Client: The target is a colicin D domain-containing protein from Haloferacaceae.

Target sequence: MGDRHRNSGASTPEKFKHASDFGVSGSWNKENKQKFKRALIDHITDSDTIVIDGTYHNKPVIHLFNTVTNNNVITSQSGEFISGWALSEDQKKHITTTGDL

Starting antibody Fv: VH: DVQLQESGPSLVKPSQTLSLTCSVTGDSITIKFLSWIRKFPGNRLEYMGYVFKFGVSKYNPSLKSRISITRDTSKNQYYLDLNSVTTEDTATYYCANANLKYWGQGTLVTVSA VL: DIVLTQSPATLSVTPGNSVSLSCRASQSVGSLLHWYQQKSHESPRLLIKYASTLESGIPSRFRGRGRGTRFRLSINSVETEDFGMYFCQQGLSEPRTFGGGTKLEIK

Predicted starting complex, target first:
């Protein structure tokens, strides 16, 4: 179970901790990692997902924000996945007015 | 530091496919999100679409079915194919990064019989 | 598609004077409105992002303001290097769209 070792008591990488927002639940393992990758691809290609040029922790990033699910995926400018989660209403307002999180 | 450069034919006949290449140099290994934009005579700009990590692409609906944006990671190159062109596709074509901060120099493509 | 209408189409100015360019969106884009300059035979250059944030390296004589559907770009004390085309671009709705541009030219 799981495709990488972490310290005793740790089971979920930071990148995976919000996977349930994308419909993927359960432990960090090969199967759920692949489901999460597929869910991220489905999110990115969704017709309701928009591209917002912005920042995250004061670093330039790309926000891929779905206006229906309120899920946001953050990538580097080169497209490497950084994080993603369902935004709160305050976060949605902030990202759509400033591009910042 | 990233540099982008468009290349391809400057003249294409109607009904043919317009094919352009964007070559990325400098910190090119980090570019996984590449856009194409064109500027028509009369200074109208149109965002055409992009290709993203894993080869995922998203296109302007106005170009639906005619456009393909792809990449070759081994060559650090990105491609634009626009099928069934008409004289209305005459424009200067640019590649740019996702936030449209870094742009290529642009290449003029004329569609003429 | 969100239509961005820029006015005036052409603006003639004597260097040293100040100008203001308008961009109107057909529906709200919040603050997700960006401004570009394009000089002859050059690529577009990002000036202002998110309506009012000056891009790094852009002179402080450029200033953006606005929210929703109405935006303006101001240039205080126009310099000869500022002549060229100015475009607004919205990043809220797909597809991304550009305004028709304002040509800033010497009077």
């Amino acid at each position: 179970m799981g495709d990488r070792h972490r310290n005793s008591g740790a089971s979920t990488p930071e990148k995976f901790k919000h996977a349930s927002d994308f419909g993927v639940s359960g432990s960090w393992n090969k199967e759920n990692k692949q489901k999460f990758k597929r869910a991220l691809i489905d999110h990115i290609t969704d017709s309701d997902t928009i591209v917002i040029d912005g920042t995250y922790h004061n670093k330039p990033v790309i926000h891929l924000f779905n206006t229906v699910t309120n899920n946001n995926v953050i990538t580097s400018q080169s497209g490497e996945f950084i994080s993603g989660w369902a935004l709160s209403e305050d976060q949605k307002k902030h990202i759509t007015t400033t591009g910042d999180l | 530091d990233v540099q982008l450069q468009e290349s391809g034919p400057s003249l294409v006949k109607p009904s043919q496919t317009l094919s352009l290449t964007c070559s990325v140099t400098g910190d090119s290994i980090t570019i996984k999100f590449l856009s194409w934009i064109r500027k028509f005579p009369g200074n109208r700009l149109e965002y055409m679409g992009y290709v993203f990590k894993f080869g995922v692409s998203k296109y302007n609906p106005s170009l639906k079915s005619r456009i393909s944006i792809t990449r070759d990671t081994s060559k650090n190159q990105y491609y634009l194919d626009l099928n069934s062109v008409t004289t209305e596709d005459t424009a200067t074509y640019y590649c740019a990064n996702a936030n449209l901060k870094y742009w290529g120099q642009g290449t003029l493509v004329t569609v003429s019989a | 598609d969100i239509v961005l209408t820029q006015s005036p189409a052409t603006l003639s100015v004597t260097p040293g004077n100040s100008v203001s360019l308008s961009c109107r969106a057909s529906q709200s884009v919040g603050s997700l409105l960006h401004w570009y300059q394009q000089k002859s035979h050059e690529s577009p250059r990002l000036l202002i992002k998110y309506a009012s944030t000056l891009e790094s390296g852009i002179p402080s004589r450029f200033r953006g303001r606005g929210r929703g559907t109405r935006f303006r770009l101001s240039i205080n004390s126009v310099e000869t290097e500022d002549f060229g085309m100015y475009f607004c671009q919205q990043g809220l709705s797909e597809p991304r769209t550009f305004g028709g541009g304002t040509k800033l030219e010497i009077k």

Consultant: Every structure and outcome here comes from prediction, not from measurement.

Client: With each chain numbered sequentially, what does light S31M do? The serine rests against target T97 and hydrogen-bonds to its backbone.

Consultant: It is predicted to be neutral, so the starting design remains the incumbent. Methionine still touches T97 but loses the hydrogen bond. New packing elsewhere, including heavy F33 against target I62, may compensate.

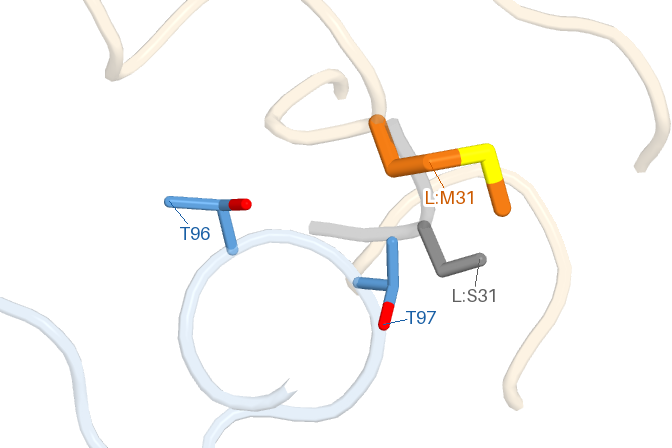
Light S31M beside target T96 and T97, with the old side chain gray, the new one orange and target residues blue. Here and below, any dashes link polar atoms that lie close in one sampled model; the text counts only contacts that most of the models share.

Client: What about heavy K53R+N99F with light Y50T+R96L? Heavy K53 forms a salt bridge with target E80, and heavy N99 meets target D53. Light Y50 spans target I52 to G54, T98 and G99, while light R96 touches target V51.

Consultant: Predicted affinity decreases sharply, and no reliable pose emerges. Threonine probably cannot cover the surface that the tyrosine ring does, but any of the four changes could contribute.

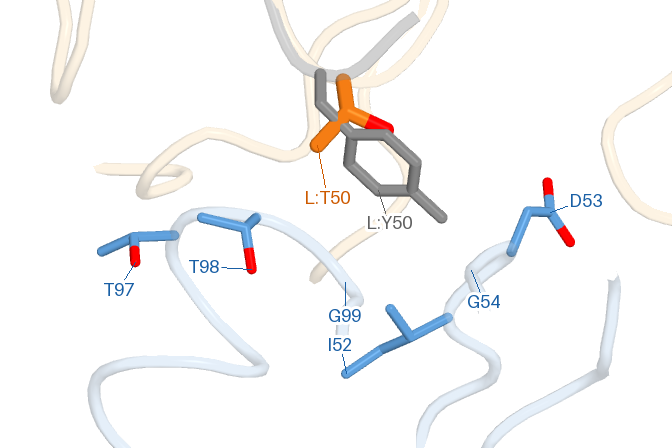
Light Y50T, laid onto the earlier pose, with target I52 to G54 and T97 to G99.

Client: And heavy F52L with light Y50S+L92I+R96N? Heavy F52 sits among target I44, L64, T75 and G79, and light L92 grazes target I50. Light Y50 and R96 have the contacts just described.

Consultant: This variant scores far below the incumbent and cannot be placed with confidence. Removing two well-packed aromatic rings at once is a plausible cause.

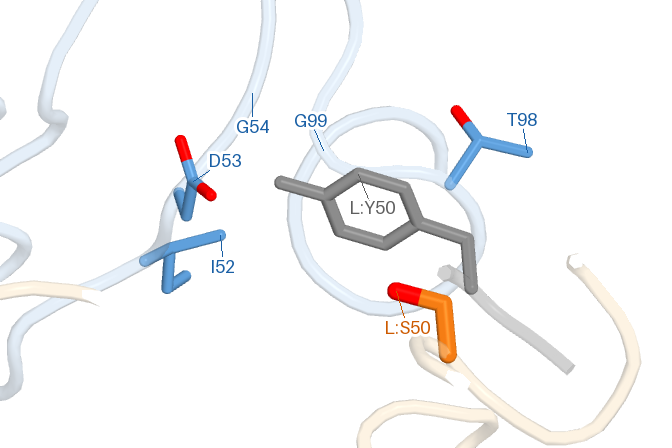
Light Y50S near target I52, D53, G54, T98 and G99.

Client: How does heavy T30S+F54Y+N99P with light E94N fare? The old heavy residues respectively brush target S78, lie against I41 and meet D53. Light E94 skims target T49 and I50.

Consultant: The predicted effect is negative, and the binding geometry is uncertain. A hydroxyl near the nonpolar target I41 might be unfavorable, though its effect cannot be separated from the rest.

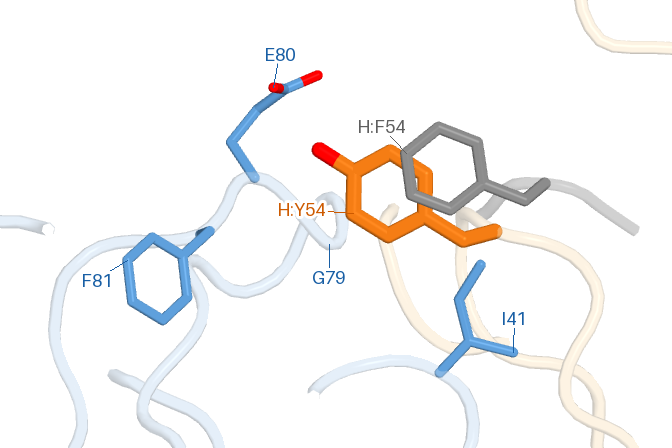
Heavy F54Y, overlaid on the earlier pose, with target I41, G79, E80 and F81.

Client: Take heavy A98V with light S31Y+L32M+L92I. Heavy A98 touches target I62. Light S31 bonds to target T97, light L32 contacts target I52 and T96, and light L92 just reaches target I50.

Consultant: Predicted affinity increases, and all four changes enter the incumbent. Heavy V98 meets target V51, light Y31 lies against target T97, and light M32 adds target I50 to the leucine's contacts. Light I92 stays peripheral, while heavy N99 gains a hydrogen bond to target D53. Fuller coverage of the target's hydrophobic I50 to I52 strand may explain the gain, but the credit belongs to the set.

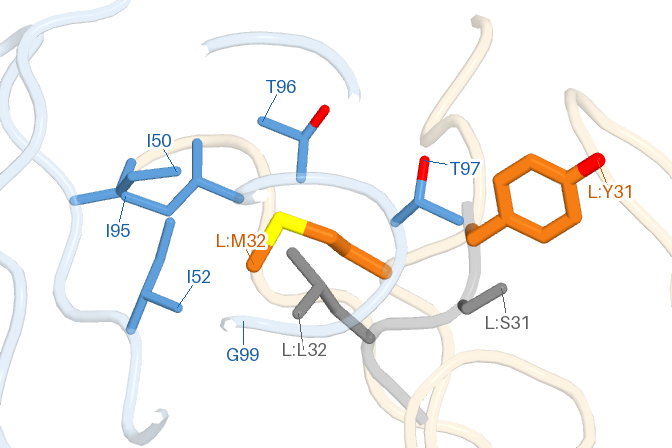
Light L32M+S31Y with target I50, I52, I95, T96, T97 and G99.

Client: What happens with heavy F52I and light E94R? The phenylalanine now contacts target I44 and G79, and the glutamate only skirts target S47, T49 and I50.

Consultant: The pair is predicted to be strongly deleterious, leaving no dependable pose. Branched isoleucine may fit poorly where a flat ring lies against glycine, and the charge reversal could also hurt.

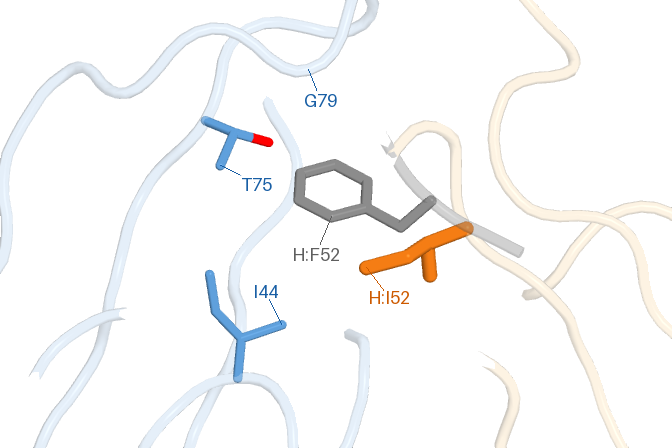
Heavy F52I among target I44, T75 and G79.

Client: And light Y50R alone? This CDR-L2 tyrosine covers target I52 and T97 to G99, and bonds to the D53 backbone.

Consultant: It scores below the incumbent. Arginine hydrogen-bonds to the backbones of target D53 and T98, but its packing shrinks to T98, and some hydrophobic contacts elsewhere disappear. This suggests that broad contact from a ring is worth more here than an extra polar bond.

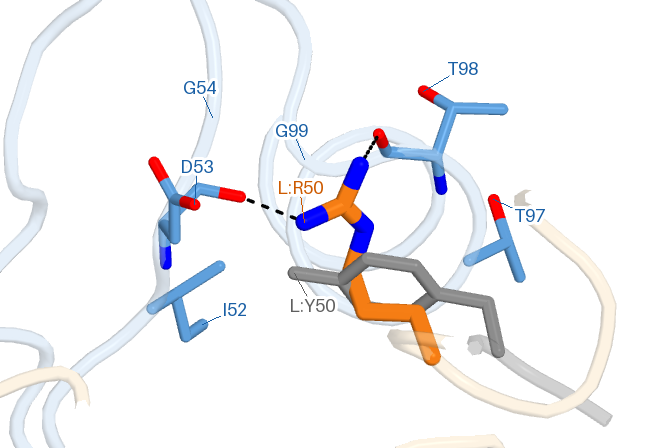
Light Y50R beside target I52 to G54 and T97 to G99.

Client: What about heavy K32G+N99P? The lysine leans on target S78, and the asparagine hydrogen-bonds to target D53.

Consultant: Predicted affinity is essentially unchanged, so neither is kept. Glycine makes a backbone hydrogen bond with target Q77, while proline touches D53 without bonding. The salt bridge from heavy K53 to target E80 also goes, so gains and losses may cancel.

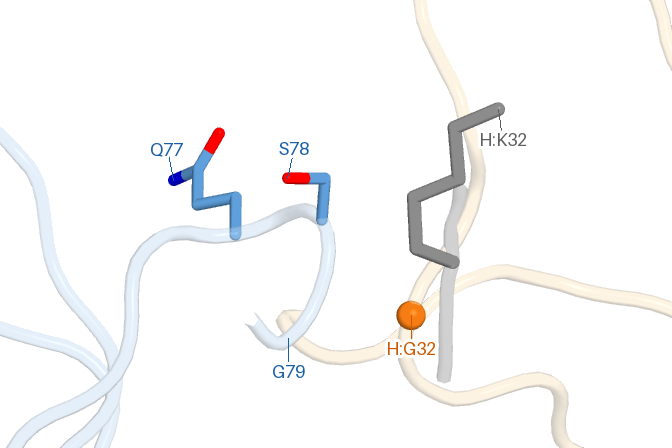
Heavy K32G with target Q77, S78 and G79.

Client: Consider heavy I29M+T30S with light Y50R+G91Y. Both heavy residues graze target Q77, light G91 grazes target I50, and light Y50 still bridges target I52 and T97 to G99.

Consultant: The predicted effect is strongly negative, with no trustworthy placement. The arginine is already unfavorable alone, and replacing a CDR-L3 glycine with bulky tyrosine may add crowding.

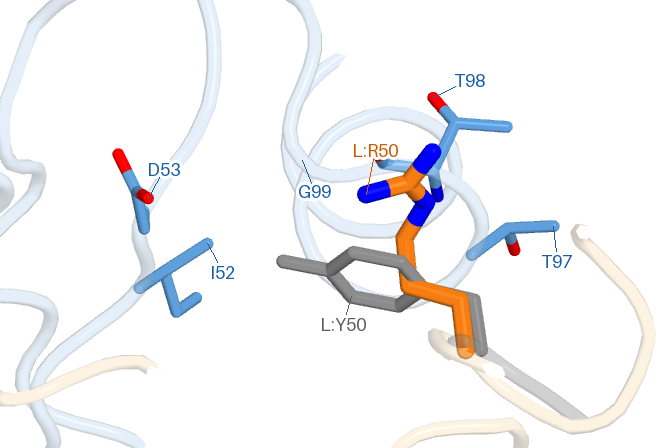
Light Y50R, set onto the earlier pose, with target I52, D53 and T97 to G99.

Client: How about heavy F52Y with light E94Y? The ring rests on target I44 and G79, and the glutamate lies at the edge of target S47, T49 and I50.

Consultant: This scores level with the incumbent, which stays. Heavy Y52 preserves the packing and adds a hydrogen bond to the target G79 backbone, while light Y94 only brushes target S47. Heavy position 52 seems to tolerate a change that retains the ring.

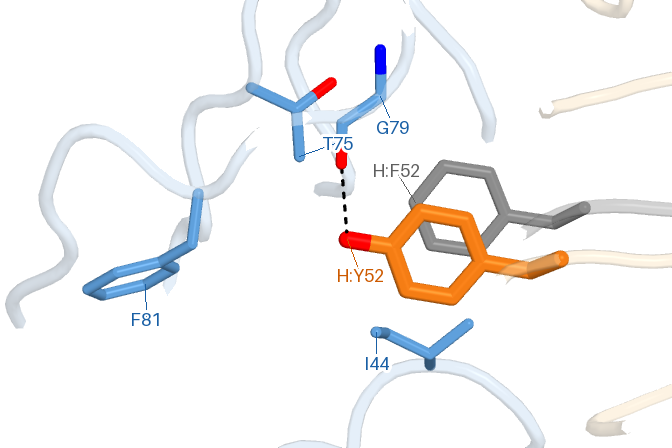
Heavy F52Y with target I44, T75, G79 and F81.

Client: What does heavy N99G do? That CDR-H3 asparagine both touches and hydrogen-bonds to target D53.

Consultant: It is predicted to be beneficial and is carried forward. Glycine hardly reaches D53 and no new contact appears, so the contacts do not explain the gain. Glycine's backbone freedom might let the short loop settle more comfortably.

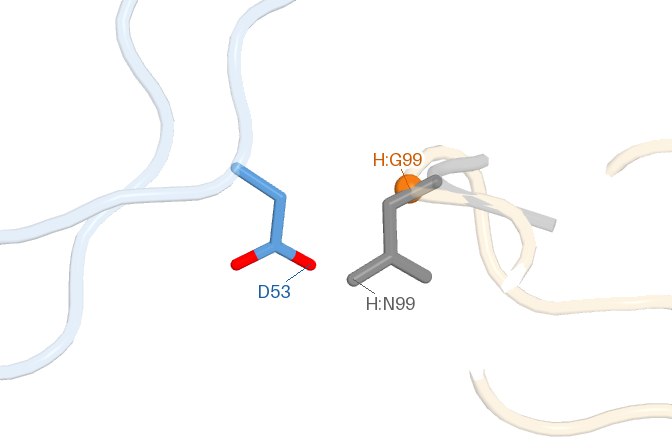
Heavy N99G beside target D53.

Client: And heavy I31R+F33I in CDR-H1? The old isoleucine skims target Q77, and the phenylalanine contacts target I62 and L64.

Consultant: The variant scores above the incumbent and replaces it. Heavy I33 retains target I62, reaches G79 and forms a backbone-to-backbone hydrogen bond with Q77. Heavy R31 only grazes target Q77 and S78, and heavy K32 loses its packing against S78. A smaller side chain at heavy 33 may let the backbones approach, although neither change is tested alone.

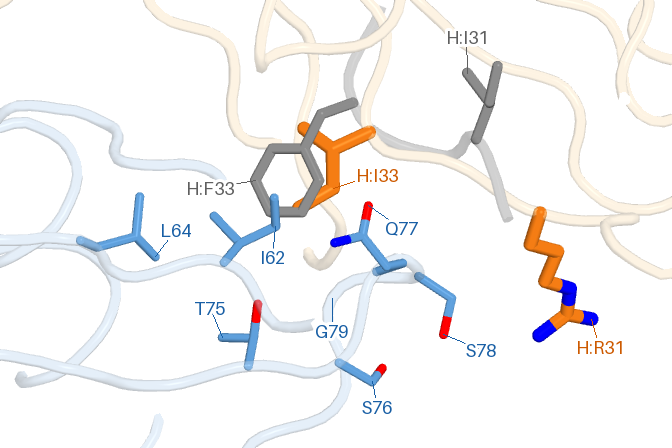
Heavy F33I+I31R with target I62, L64 and T75 to G79.

Client: What of heavy N97P with light E94R? In this incumbent, the asparagine hydrogen-bonds to target D53 and the glutamate lies against target I50.

Consultant: Predicted affinity decreases. Proline makes no consistent target contact, and arginine merely brushes target S47 and T49. Each position gives up an interaction, and either loss could be responsible.

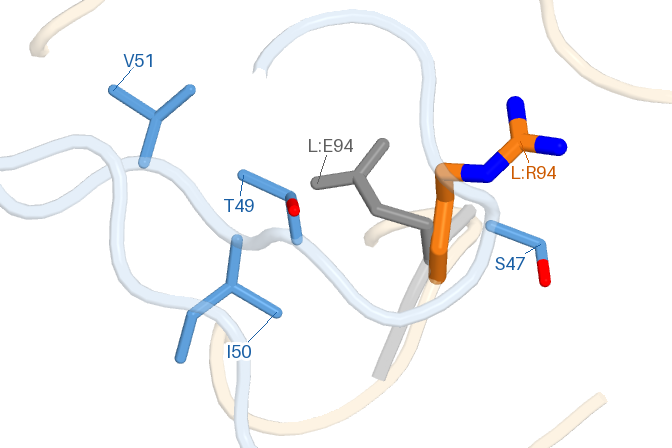
Light E94R near target S47, T49, I50 and V51.

Client: How does heavy F52K+G99I compare? The ring sits among target I44, L64, T75 and G79, while the glycine scarcely meets target D53.

Consultant: It scores far below the incumbent, without a credible pose. Lysine would put a charge into a largely nonpolar patch, and isoleucine may undo whatever glycine offers the loop.

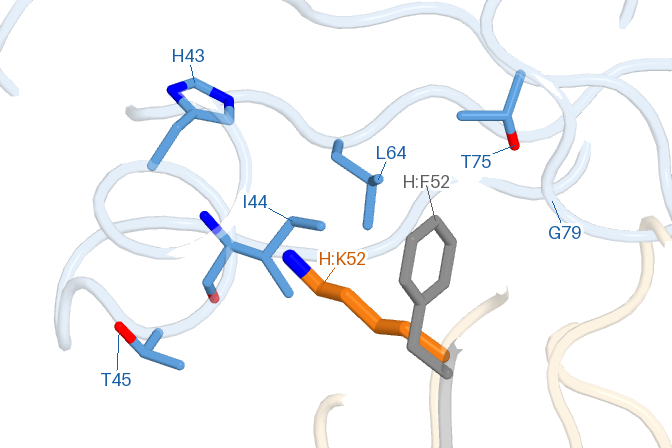
Heavy F52K, laid onto the earlier pose, with target H43 to T45, L64, T75 and G79.

Client: And heavy N97F+V98M? The asparagine bonds to target D53, and the valine contacts target V51 and I62.

Consultant: Predicted affinity decreases steeply, and the complex is too uncertain to assign contacts. Two larger side chains may overfill the space beside the target strands, and phenylalanine cannot supply the hydrogen bond.

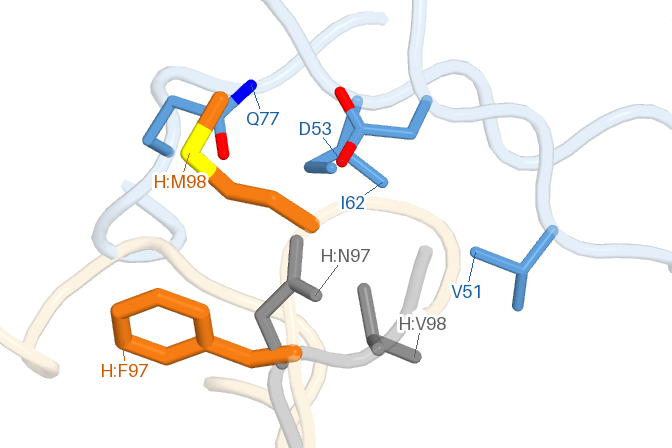
Heavy V98M+N97F, superimposed on the earlier pose, with target V51, D53, I62 and Q77.

Client: What about light S93D+R96F? These CDR-L3 residues make only faint contact, with target I50 and V51 respectively.

Consultant: The pair is predicted to be highly deleterious, with no convincing binding mode. Such faint contacts do not account for it. Every variant replacing light R96 fares badly, so it may support the binding site's shape, but it never changes alone.

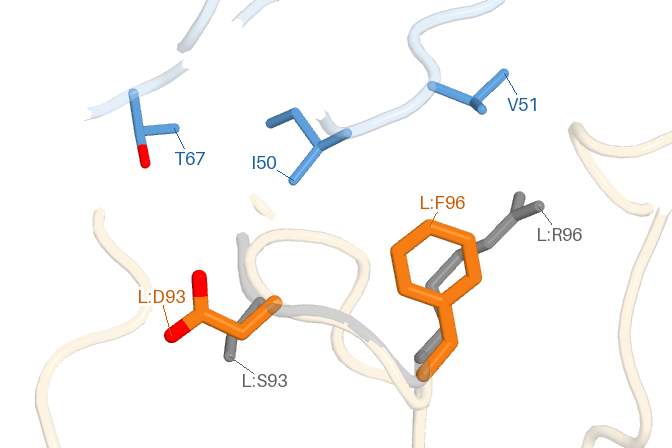
Light R96F+S93D, placed on the earlier pose, with target I50, V51 and T67.

Client: Take heavy R31G+I33E with light Y50T+I92M. Heavy R31 skims target Q77 and S78, while heavy I33 contacts target I62 and G79 and bonds to Q77. Light Y50 covers target T96 to G99, and light I92 grazes target I50 and T67.

Consultant: The predicted effect is large and negative, and the pose is unresolved. Likely liabilities are a carboxylate beside hydrophobic target I62 and the missing ring at light 50.

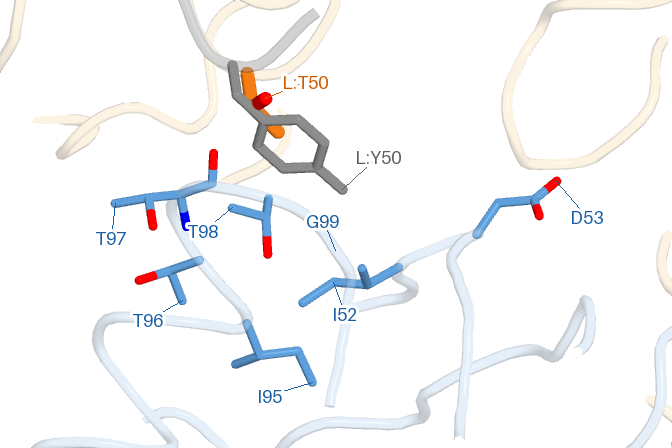
Light Y50T, overlaid on the earlier pose, with target I52, D53 and I95 to G99.

Client: What happens with heavy K32P and light Y50F? The lysine now only brushes target Q77 and S78, and the tyrosine lies along target T96 to G99.

Consultant: Predicted affinity increases, making this the incumbent. Light F50 keeps that packing and adds target I52, while heavy P32 stays marginal. Heavy I29 now rests on target Q77, heavy K58 meets target T45, and heavy N97 switches its hydrogen bond from target D53 to Q77. The tyrosine hydroxyl appears dispensable, and proline may steady CDR-H1, but their separate effects are unknown.

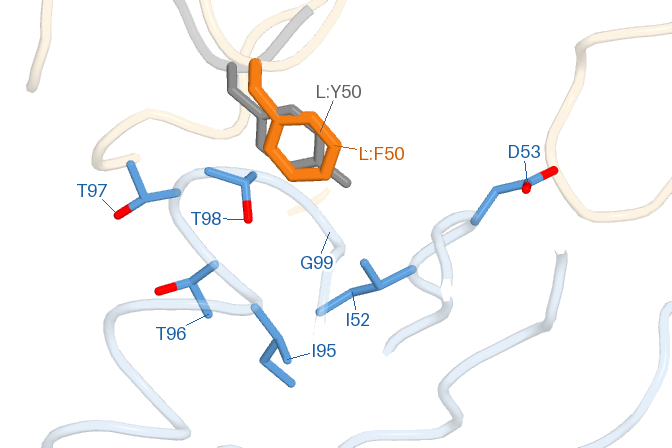
Light Y50F with target I52, D53 and I95 to G99.

Client: Which design comes out best overall?

Consultant: That incumbent, which scores far above the start and has a confidently predicted interface. It carries heavy I31R+K32P+F33I+A98V+N99G and light S31Y+L32M+Y50F+L92I.

Final sequence: VH: DVQLQESGPSLVKPSQTLSLTCSVTGDSITRPILSWIRKFPGNRLEYMGYVFKFGVSKYNPSLKSRISITRDTSKNQYYLDLNSVTTEDTATYYCANVGLKYWGQGTLVTVSA VL: DIVLTQSPATLSVTPGNSVSLSCRASQSVGYMLHWYQQKSHESPRLLIKFASTLESGIPSRFRGRGRGTRFRLSINSVETEDFGMYFCQQGISEPRTFGGGTKLEIK

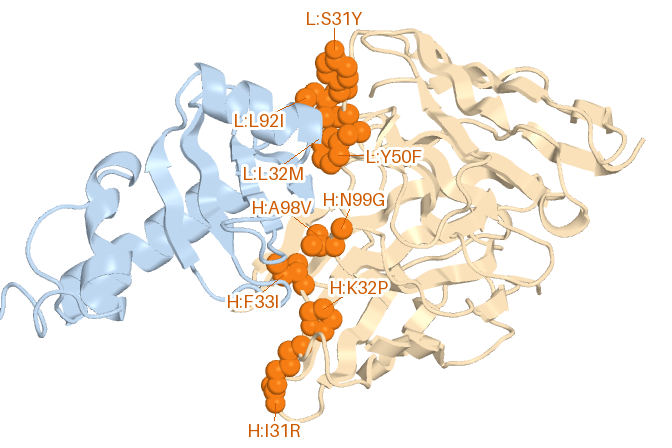
The whole final complex, with the target pale blue, the binder pale orange and side chains that differ from the start as orange spheres.

Client: So what does this target want from a binder?

Consultant: The predictions favor two aromatic anchors, each phenylalanine or tyrosine: heavy 52 against target I44, T75 and G79, and light 50 across target I52 and T96 to G99. Between them, they favor moderately sized hydrophobic residues, with heavy V98 on target V51 and I62, and light M32 on target I50, I52 and T96. Further rings extend the contact: heavy F54 on target K37 and I41, heavy Y50 on target V51, and light Y31 on target T97.

Polar contacts complete the modelled interface. Heavy K53 pairs with target E80, heavy K58 bonds to the target backbone at I44, D46 and T49, and heavy N97 and the heavy I33 backbone engage target Q77. Glycine is preferred at heavy 99, the only predicted gain traced to a single change.

The predictions argue against losing either anchor ring, most directly for light Y50R. On the weaker evidence of combined changes, they also discourage charge at heavy 33 or 52, extra bulk at heavy 97 to 99, arginine at light 94 and replacing light R96.